Nanobody substitutions against a Lactobacillus YxeA family protein

The target is a YxeA family protein from Lactobacillus, possibly a single domain of it, and the binder is a nanobody (VHH).

Target sequence: MFEKFLVPVYVFFLIITNQIPLDHNSWIDRVDPAIPEVISYAQVPKNTQNYLNVQAYNPDTGKKLPYKIERVGGFDPSRQYIKIDHKGQYVRKINYISQTTYLKAINQIDD

Starting nanobody: DVQLVESGGGLVQPGGSLRLSCAASESISNGYSMAWYRQGPGEQRELVAVILSDGDAHYADSVKGRFTISRDNAKNMVYLLMSNLRPEDTAVYYCNRGKGGPWGQGTQVTVSS

The two are predicted to dock like this:
Amino acid sequence: MFEKFLVPVYVFFLIITNQIPLDHNSWIDRVDPAIPEVISYAQVPKNTQNYLNVQAYNPDTGKKLPYKIERVGGFDPSRQYIKIDHKGQYVRKINYISQTTYLKAINQIDD
Amino acid sequence: DVQLVESGGGLVQPGGSLRLSCAASESISNGYSMAWYRQGPGEQRELVAVILSDGDAHYADSVKGRFTISRDNAKNMVYLLMSNLRPEDTAVYYCNRGKGGPWGQGTQVTVSS
Repeated sequence: MFEKFLVPVYVFFLIITNQIPLDHNSWIDRVDPAIPEVISYAQVPKNTQNYLNVQAYNPDTGKKLPYKIERVGGFDPSRQYIKIDHKGQYVRKINYISQTTYLKAINQIDD
Repeated sequence: DVQLVESGGGLVQPGGSLRLSCAASESISNGYSMAWYRQGPGEQRELVAVILSDGDAHYADSVKGRFTISRDNAKNMVYLLMSNLRPEDTAVYYCNRGKGGPWGQGTQVTVSS
């Protein structure tokens, strides 16, 4: 009885502390304290509100994120540039931004 | 300070093509994005195209599909191939490094019949 609970709890702590590799998904990223909440910018297709495999960029450095965001929900299919507030695969919200804002953010110097 | 010298502009008819060149005085290979800007008469300078250090290119919607930015890091050169030119593309074109320094003289592109 006691051993059955200790092993699952120990494994859960290892997952939370990032000691056991996991495939990232929206649900796990939401609760994982090691995954930071960040702002990213992205270009998305017109004529859809379901953005799949989104390549996003850090607006402070202009660098690509090392992963694509698998699914981002939109609400204006006529817009093509978004600011994403997310924690890995977990998207908290988006805002639409101008093309100019997007292009200026990715045009950076790497010091 | 990096120095950037633009060339290749000229007078061209609508639908025509031009290739702009940008020569850099310092290496552009060590993580810099490079960009082309343009400024029409009485207008603000606008960002037209960006090429990241890994070669990924991004374009203003007004030129997407018509313009191609490229870089040759070995030669410290940045290029803008402009195709299917329109009268609204008439401007002075400048290249610059990301969040750039001083602007040069640029190169004039005039699209007129």

The site includes the target's helical residues Q99, Y102, L103, I106 and N107, and the loop that follows with Q108, I109 and D110. Loop residues Y57, G62, K63 and K64 and strand residues Q43, Q80 and Y81 complete it. Both chains are numbered sequentially, without an antibody numbering scheme.

All structures and binding outcomes here are computed from modelled interfaces, and none is measured. Each trial alters the template, meaning the best design so far, and is compared with it. Substitutions are always in the binder. The starting design has no reliable placement on the target, so its contacts are unknown.

Trial 1 makes S33->Q in CDR1, where the serine has no known partner. The design is predicted to bind worse. The longer amide side chain leaves the placement uncertain, so no contact explains the result.

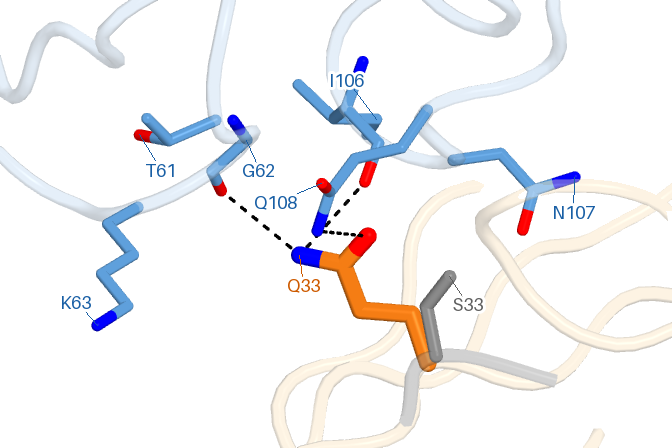
S33->Q near target I106, N107 and Q108, with the old side chain gray, the new one orange and target residues blue. Only one of the repeated predictions is pictured each time, with dashes for its possible hydrogen bonds; a bond that most other predictions lack is treated as absent in the text.

Trial 2 pairs Y32->E/G98->N, trading a CDR1 aromatic ring for an acid and giving a CDR3 glycine an amide. Neither original residue has assigned contacts. The pair is expected to reduce affinity. The complex stays unresolved, and the two effects cannot be separated.

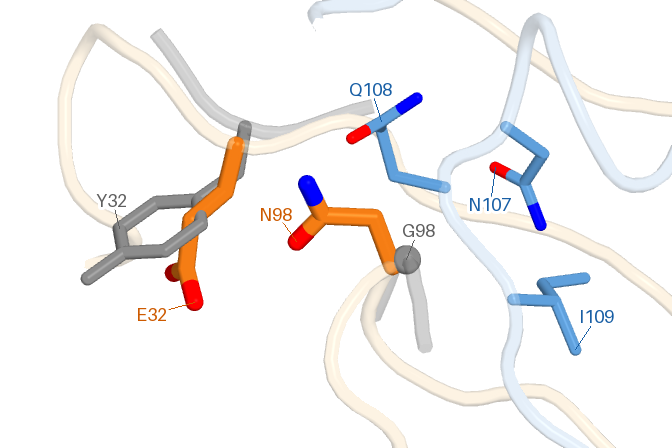
Y32->E/G98->N with target N107, Q108 and I109.

Trial 3, D56->E, lengthens a CDR2 acid of unknown contacts by one methylene. This variant is a poorer predicted binder. It has no dependable position on the target from which to read a cause.

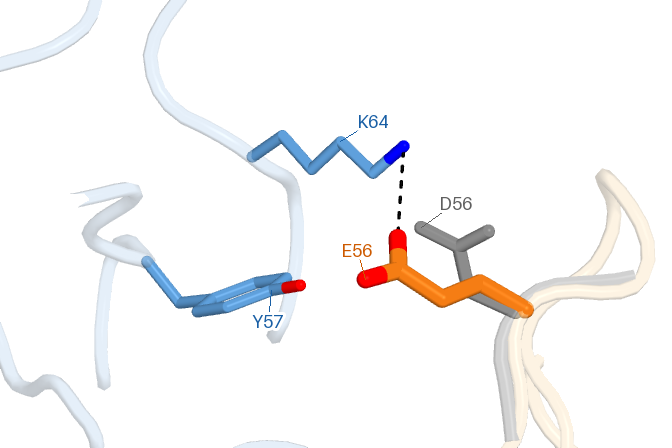
D56->E with target Y57 and K64.

Trial 4 adds a methyl group in CDR3 through G98->A, again at a residue without a defined partner. The model makes binding less likely. Alanine restricts the backbone more than glycine, but the structure is too uncertain to say whether that matters.

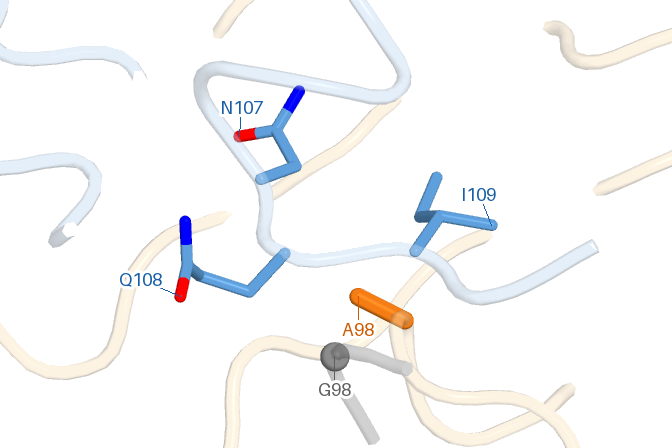
G98->A with target N107, Q108 and I109.

In trial 5, A35->H puts an imidazole ring in place of a small CDR1 side chain with no established contact. Binding is predicted to be weaker. The nanobody still finds no settled orientation.

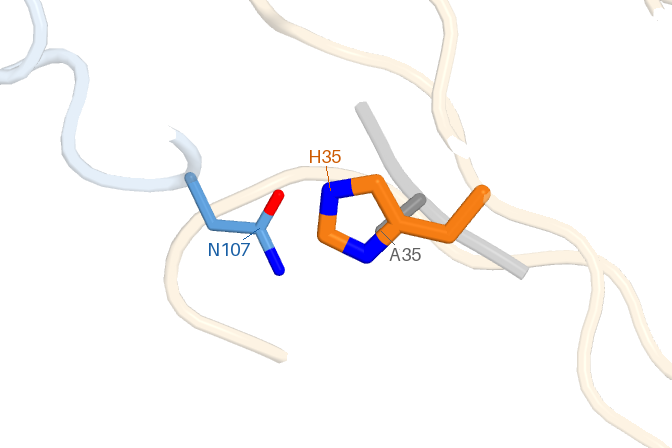
A35->H with target N107.

Trial 6 combines L52->W/K99->H, placing rings in CDR2 and CDR3 at positions whose partners are undefined. The combination is predicted to bind worse. Neither ring has a trustworthy contact, and neither can be singled out.

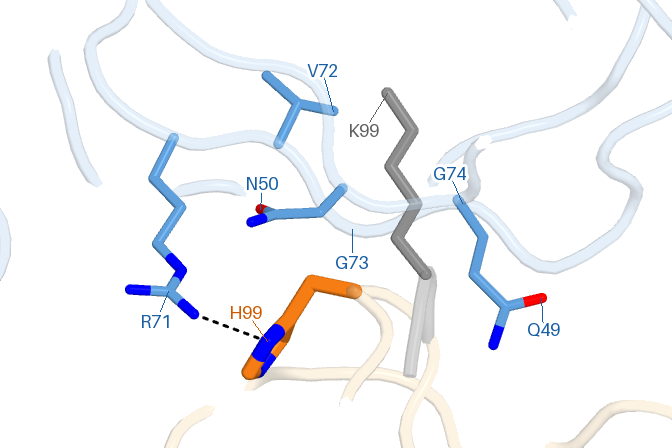
K99->H with target Q49, N50 and R71, the old binder laid onto the new pose.

Trial 7, G31->S/G98->P, replaces flexible glycines in CDR1 and CDR3, both without known contacts. Predicted affinity is about unchanged. The placement remains uncertain, and the starting design stays the template.

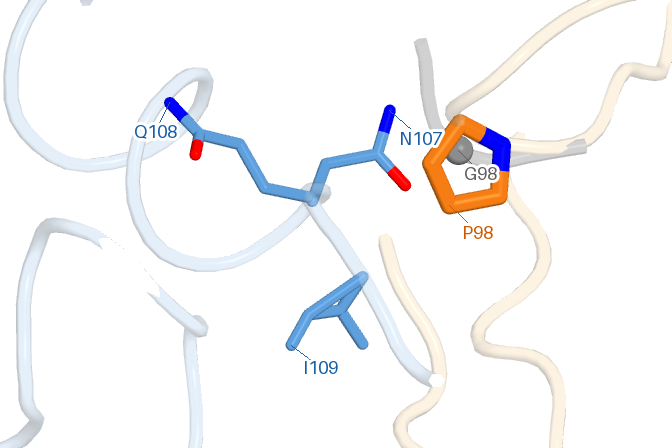
G98->P with target N107, Q108 and I109.

Trial 8 makes Y32->I/V50->M, exchanging hydrophobic side chains of unassigned role in CDR1 and CDR2. The result is less likely to bind, by the model. There is again no reliable interface to explain it.

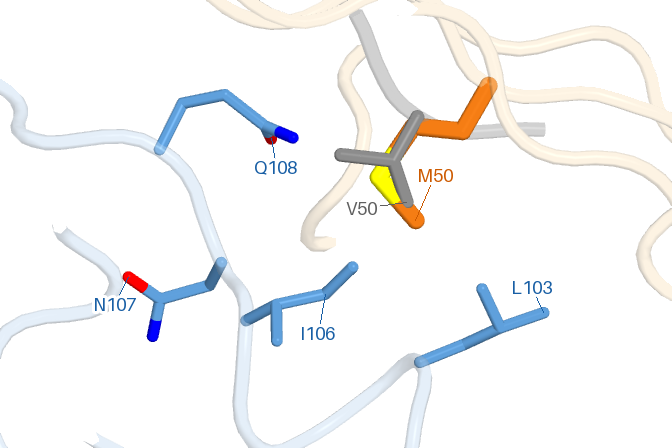
V50->M with target L103, I106 and N107.

Trial 9, L52->K, puts a positive charge on a CDR2 position where leucine has no defined contact. It is predicted to bind better and becomes the template. The nanobody now takes a definite position. Its K52 forms a salt bridge with target D110, hydrogen bonds to the backbone of target I106 and Q108, and rests against I106. The end of a helix typically exposes backbone carbonyls, and a flexible amine can probably satisfy them in a way that leucine and tryptophan cannot.

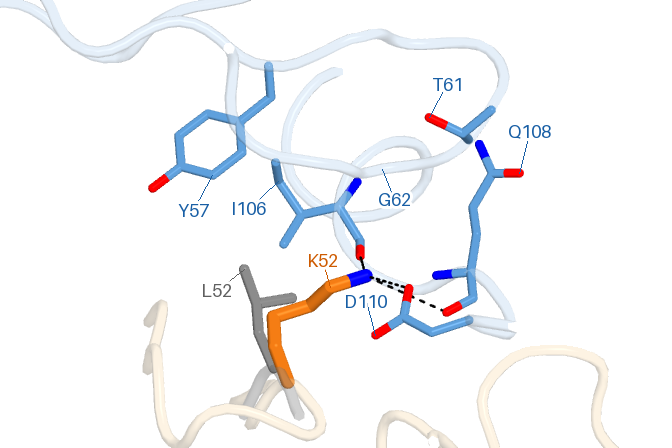
L52->K with target I106, Q108 and D110.

Trial 10, S53->G, removes a CDR2 hydroxyl that hydrogen bonds to target D110. Predicted binding stays about the same, and the template is kept. Glycine makes no lasting contact, and binder S33 and K52 both lose their bonds to the target Q108 backbone. The hydroxyl appears dispensable, although the contacts do not explain why these losses cost so little.

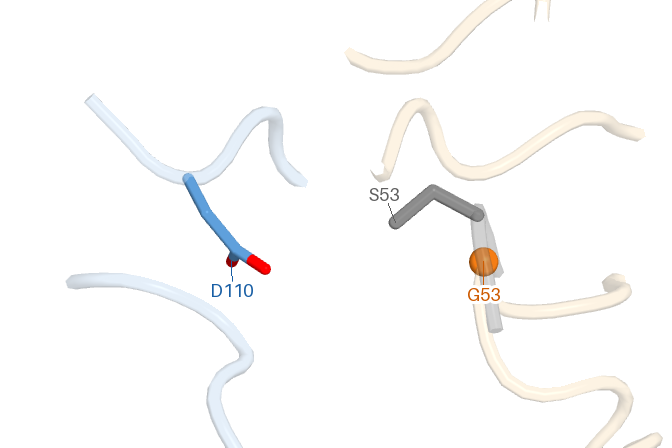
S53->G with target D110.

Trial 11 makes H58->F in CDR2, where histidine lies against target Y57 and I106. This is expected to enhance affinity, and it is carried forward. Phenylalanine keeps both neighbours and also reaches target Y102. A nonpolar ring probably suits this aromatic and aliphatic patch better than a polar imidazole. The predicted gain comes even though binder K52 loses its bond to the target Q108 backbone, binder D56 its bond to target Y57, and binder K99 its contact with target I109.

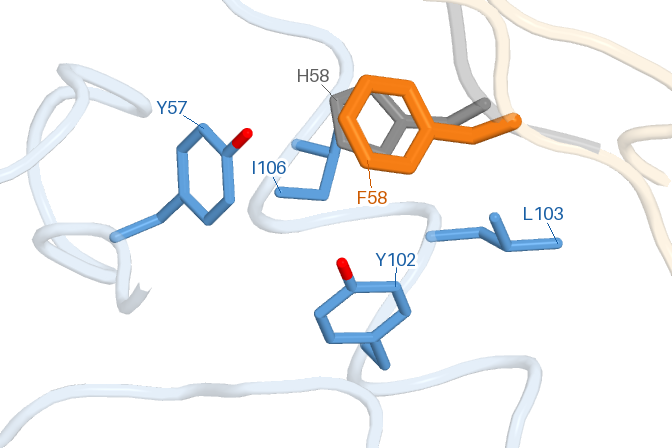
H58->F with target Y57, Y102 and I106.

Trial 12, S33->L, replaces the CDR1 serine that hydrogen bonds to target N107 and the Q108 backbone. The design is predicted to bind far more weakly. Leucine only grazes those residues. Binder G31 loses its backbone bond to target D110, binder Y32 leaves target I109, and the salt bridge from binder K52 to target D110 breaks. A bulkier side chain that cannot hydrogen bond seems to unseat CDR1 from this polar stretch.

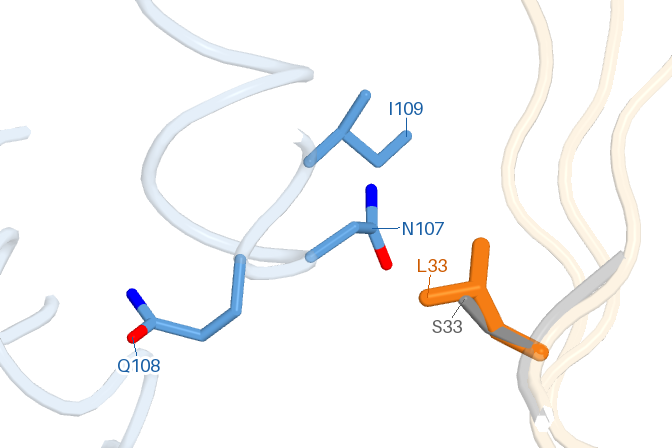
S33->L with target N107, Q108 and I109, the old binder laid onto the new pose.

Trial 13 is V50->L/K99->T. The CDR2 valine touches target I106 and N107, and the CDR3 lysine touches target Q108. Together the substitutions give a poorer predicted binder. Leucine keeps valine's partners, while threonine meets target I109 instead of Q108. Binder S33 loses its bond to the target Q108 backbone, and binder K52 no longer rests on target I106. Extra bulk at position 50 may push its neighbours away, but the threonine could also be responsible.

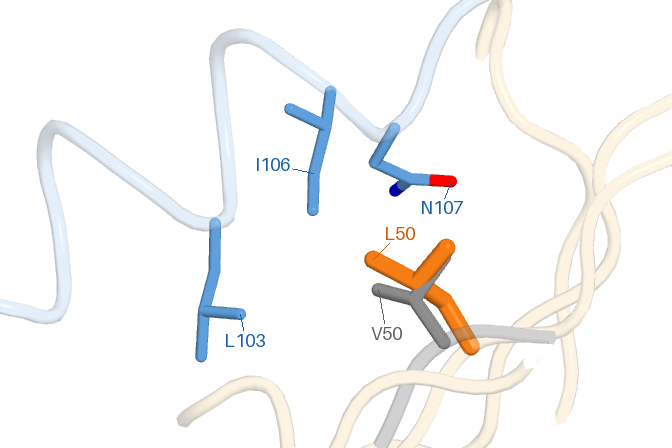
V50->L with target L103, I106 and N107.

Trial 14 brings together D56->E/G98->A. In this template the CDR2 aspartate forms a salt bridge with target K64, and the CDR3 glycine only brushes target N107, Q108 and I109. The pair is predicted to bind more tightly and enters the template. Glutamate keeps the salt bridge and adds a hydrogen bond to target Y57, while alanine sits against the residues that glycine skimmed. Binder S33 now touches target N107 without hydrogen bonding to it, and binder K99 leaves target Q108.

Longer reach and a filled gap are both plausible reasons, and the credit cannot be divided. Each substitution alone reduced predicted affinity in the starting design, so their value may depend on an established interface or on each other.

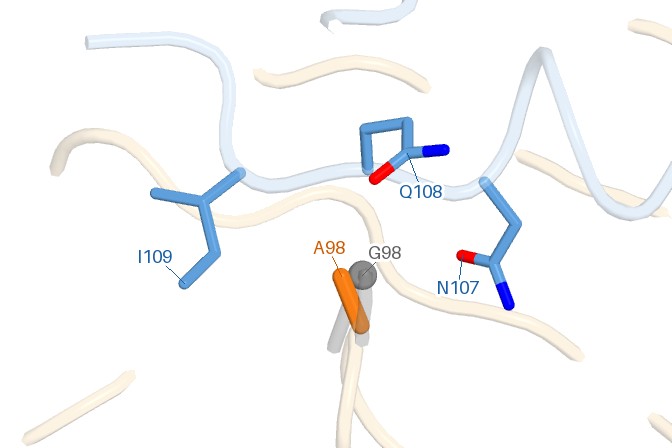
G98->A with target N107, Q108 and I109.

Trial 15 makes S33->Y/E56->S. The CDR1 serine touches target N107 and bonds to the Q108 backbone, and the CDR2 glutamate engages target Y57 and K64. The model finds this design far less likely to bind. It no longer has a reliable placement. A large ring may crowd position 33, and serine at 56 lacks the charge for a salt bridge, so either could contribute.

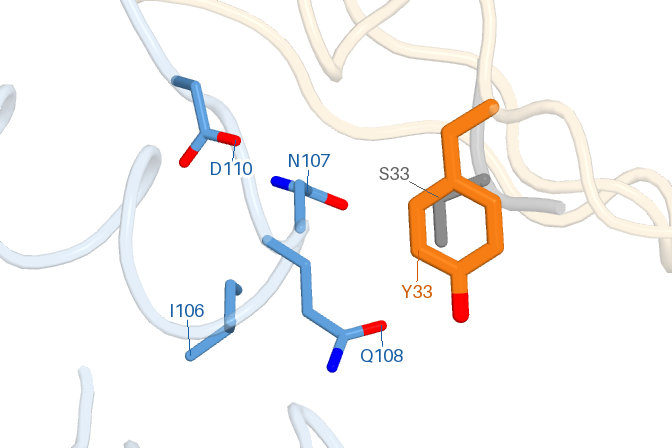
S33->Y with target I106, N107, Q108 and D110.

Trial 16, G31->D/S33->G, changes CDR1 twice. Binder G31 makes a backbone-to-backbone hydrogen bond with target D110, and binder S33 meets target N107 and the Q108 backbone. A large reduction in affinity is expected. Neither new residue holds a persistent contact, and target D110 also loses its salt bridge with binder K52 and its hydrogen bonds with binder S53. The new aspartate may repel D110, and glycine removes a hydrogen-bonding side chain, but their shares are unknown.

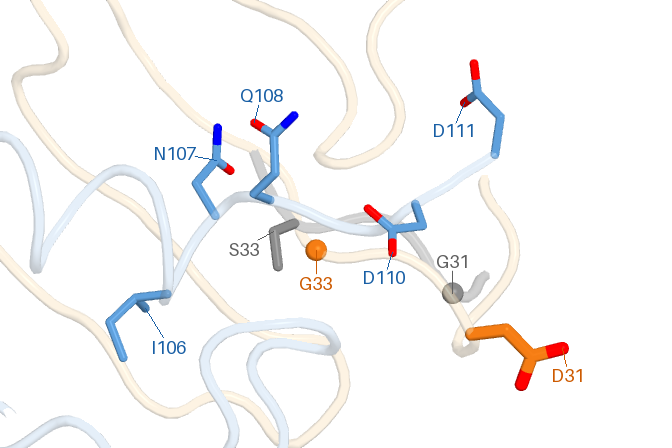
G31->D/S33->G with target N107, Q108, D110 and D111.

Trial 17 is S33->N/V50->A. Both the CDR1 serine and the CDR2 valine touch target N107, and the serine also bonds to the target Q108 backbone. This design is a better predicted binder and becomes the template. Asparagine hydrogen bonds to the target N107 backbone, alanine stays against N107, and the nanobody shifts. Binder framework L47 gains contact with target I109, binder F58 reaches target N107, and binder A98 forms a backbone-to-backbone bond with target D110. In exchange, binder G31, Y32 and Y37 lose their contacts with target D110, I109 and N107, respectively. A smaller residue at 50 may make room for the shift while asparagine preserves a polar link, though neither is tested alone.

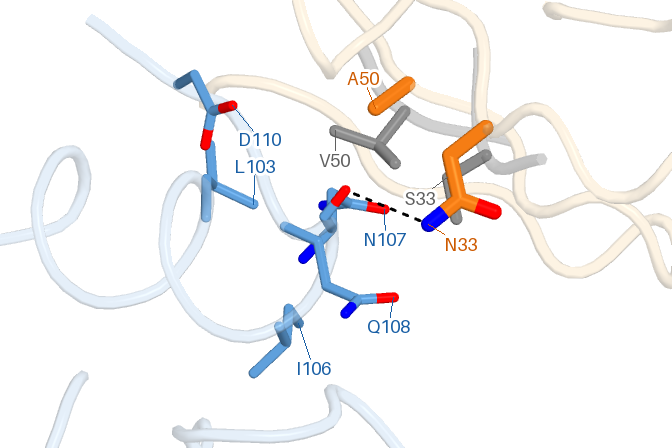
S33->N/V50->A with target I106, N107, Q108 and D110.

The best design overall carries S33->N/V50->A/L52->K/D56->E/H58->F/G98->A. It is predicted to bind far better than the start, with moderate confidence in its modelled interface.

Final nanobody: DVQLVESGGGLVQPGGSLRLSCAASESISNGYNMAWYRQGPGEQRELVAAIKSDGEAFYADSVKGRFTISRDNAKNMVYLLMSNLRPEDTAVYYCNRAKGGPWGQGTQVTVSS

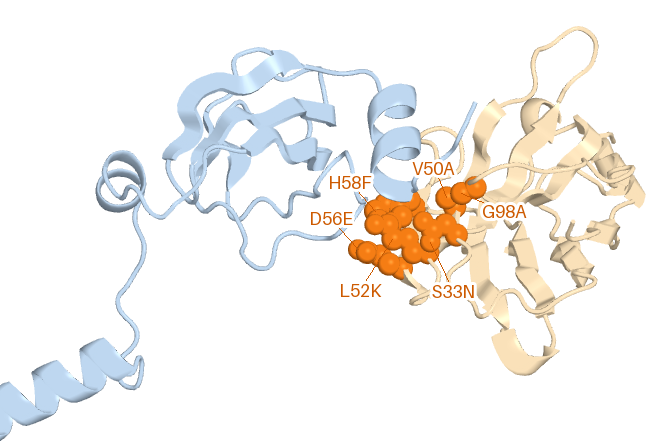
The whole final complex, with the target pale blue, the binder pale orange and side chains that differ from the start as orange spheres.

The predictions favor a binder that combines hydrogen bonds to the target's backbone with nonpolar contact along its helix. The clearest single choices are in CDR2. Binder position 52 favors lysine, which in the final model bonds to the backbone of target G62 and I106, with its earlier salt bridge to D110 no longer present. Position 58 favors phenylalanine, lying against target Y57, I106 and N107.

With support only from paired substitutions, the predictions also favor glutamate at binder position 56 for target Y57 and K64, alanine at 50 beside target N107, and alanine at 98 against target I109 and the D110 backbone. Position 33 prefers a compact polar side chain, serine or asparagine, that can bond to the target backbone. The binder's unchanged framework contributes too: L47 covers target L103 and I109, D61 bonds to target Y81 and Q99, and the binder's own K64 bonds to target Q43.

The predictions argue most directly against leucine at position 33, and glutamine there fared worse in the starting design. Tyrosine or glycine at 33, aspartate at 31, serine at 56 and residues larger than valine at 50 also deserve caution, although each appears only alongside another substitution.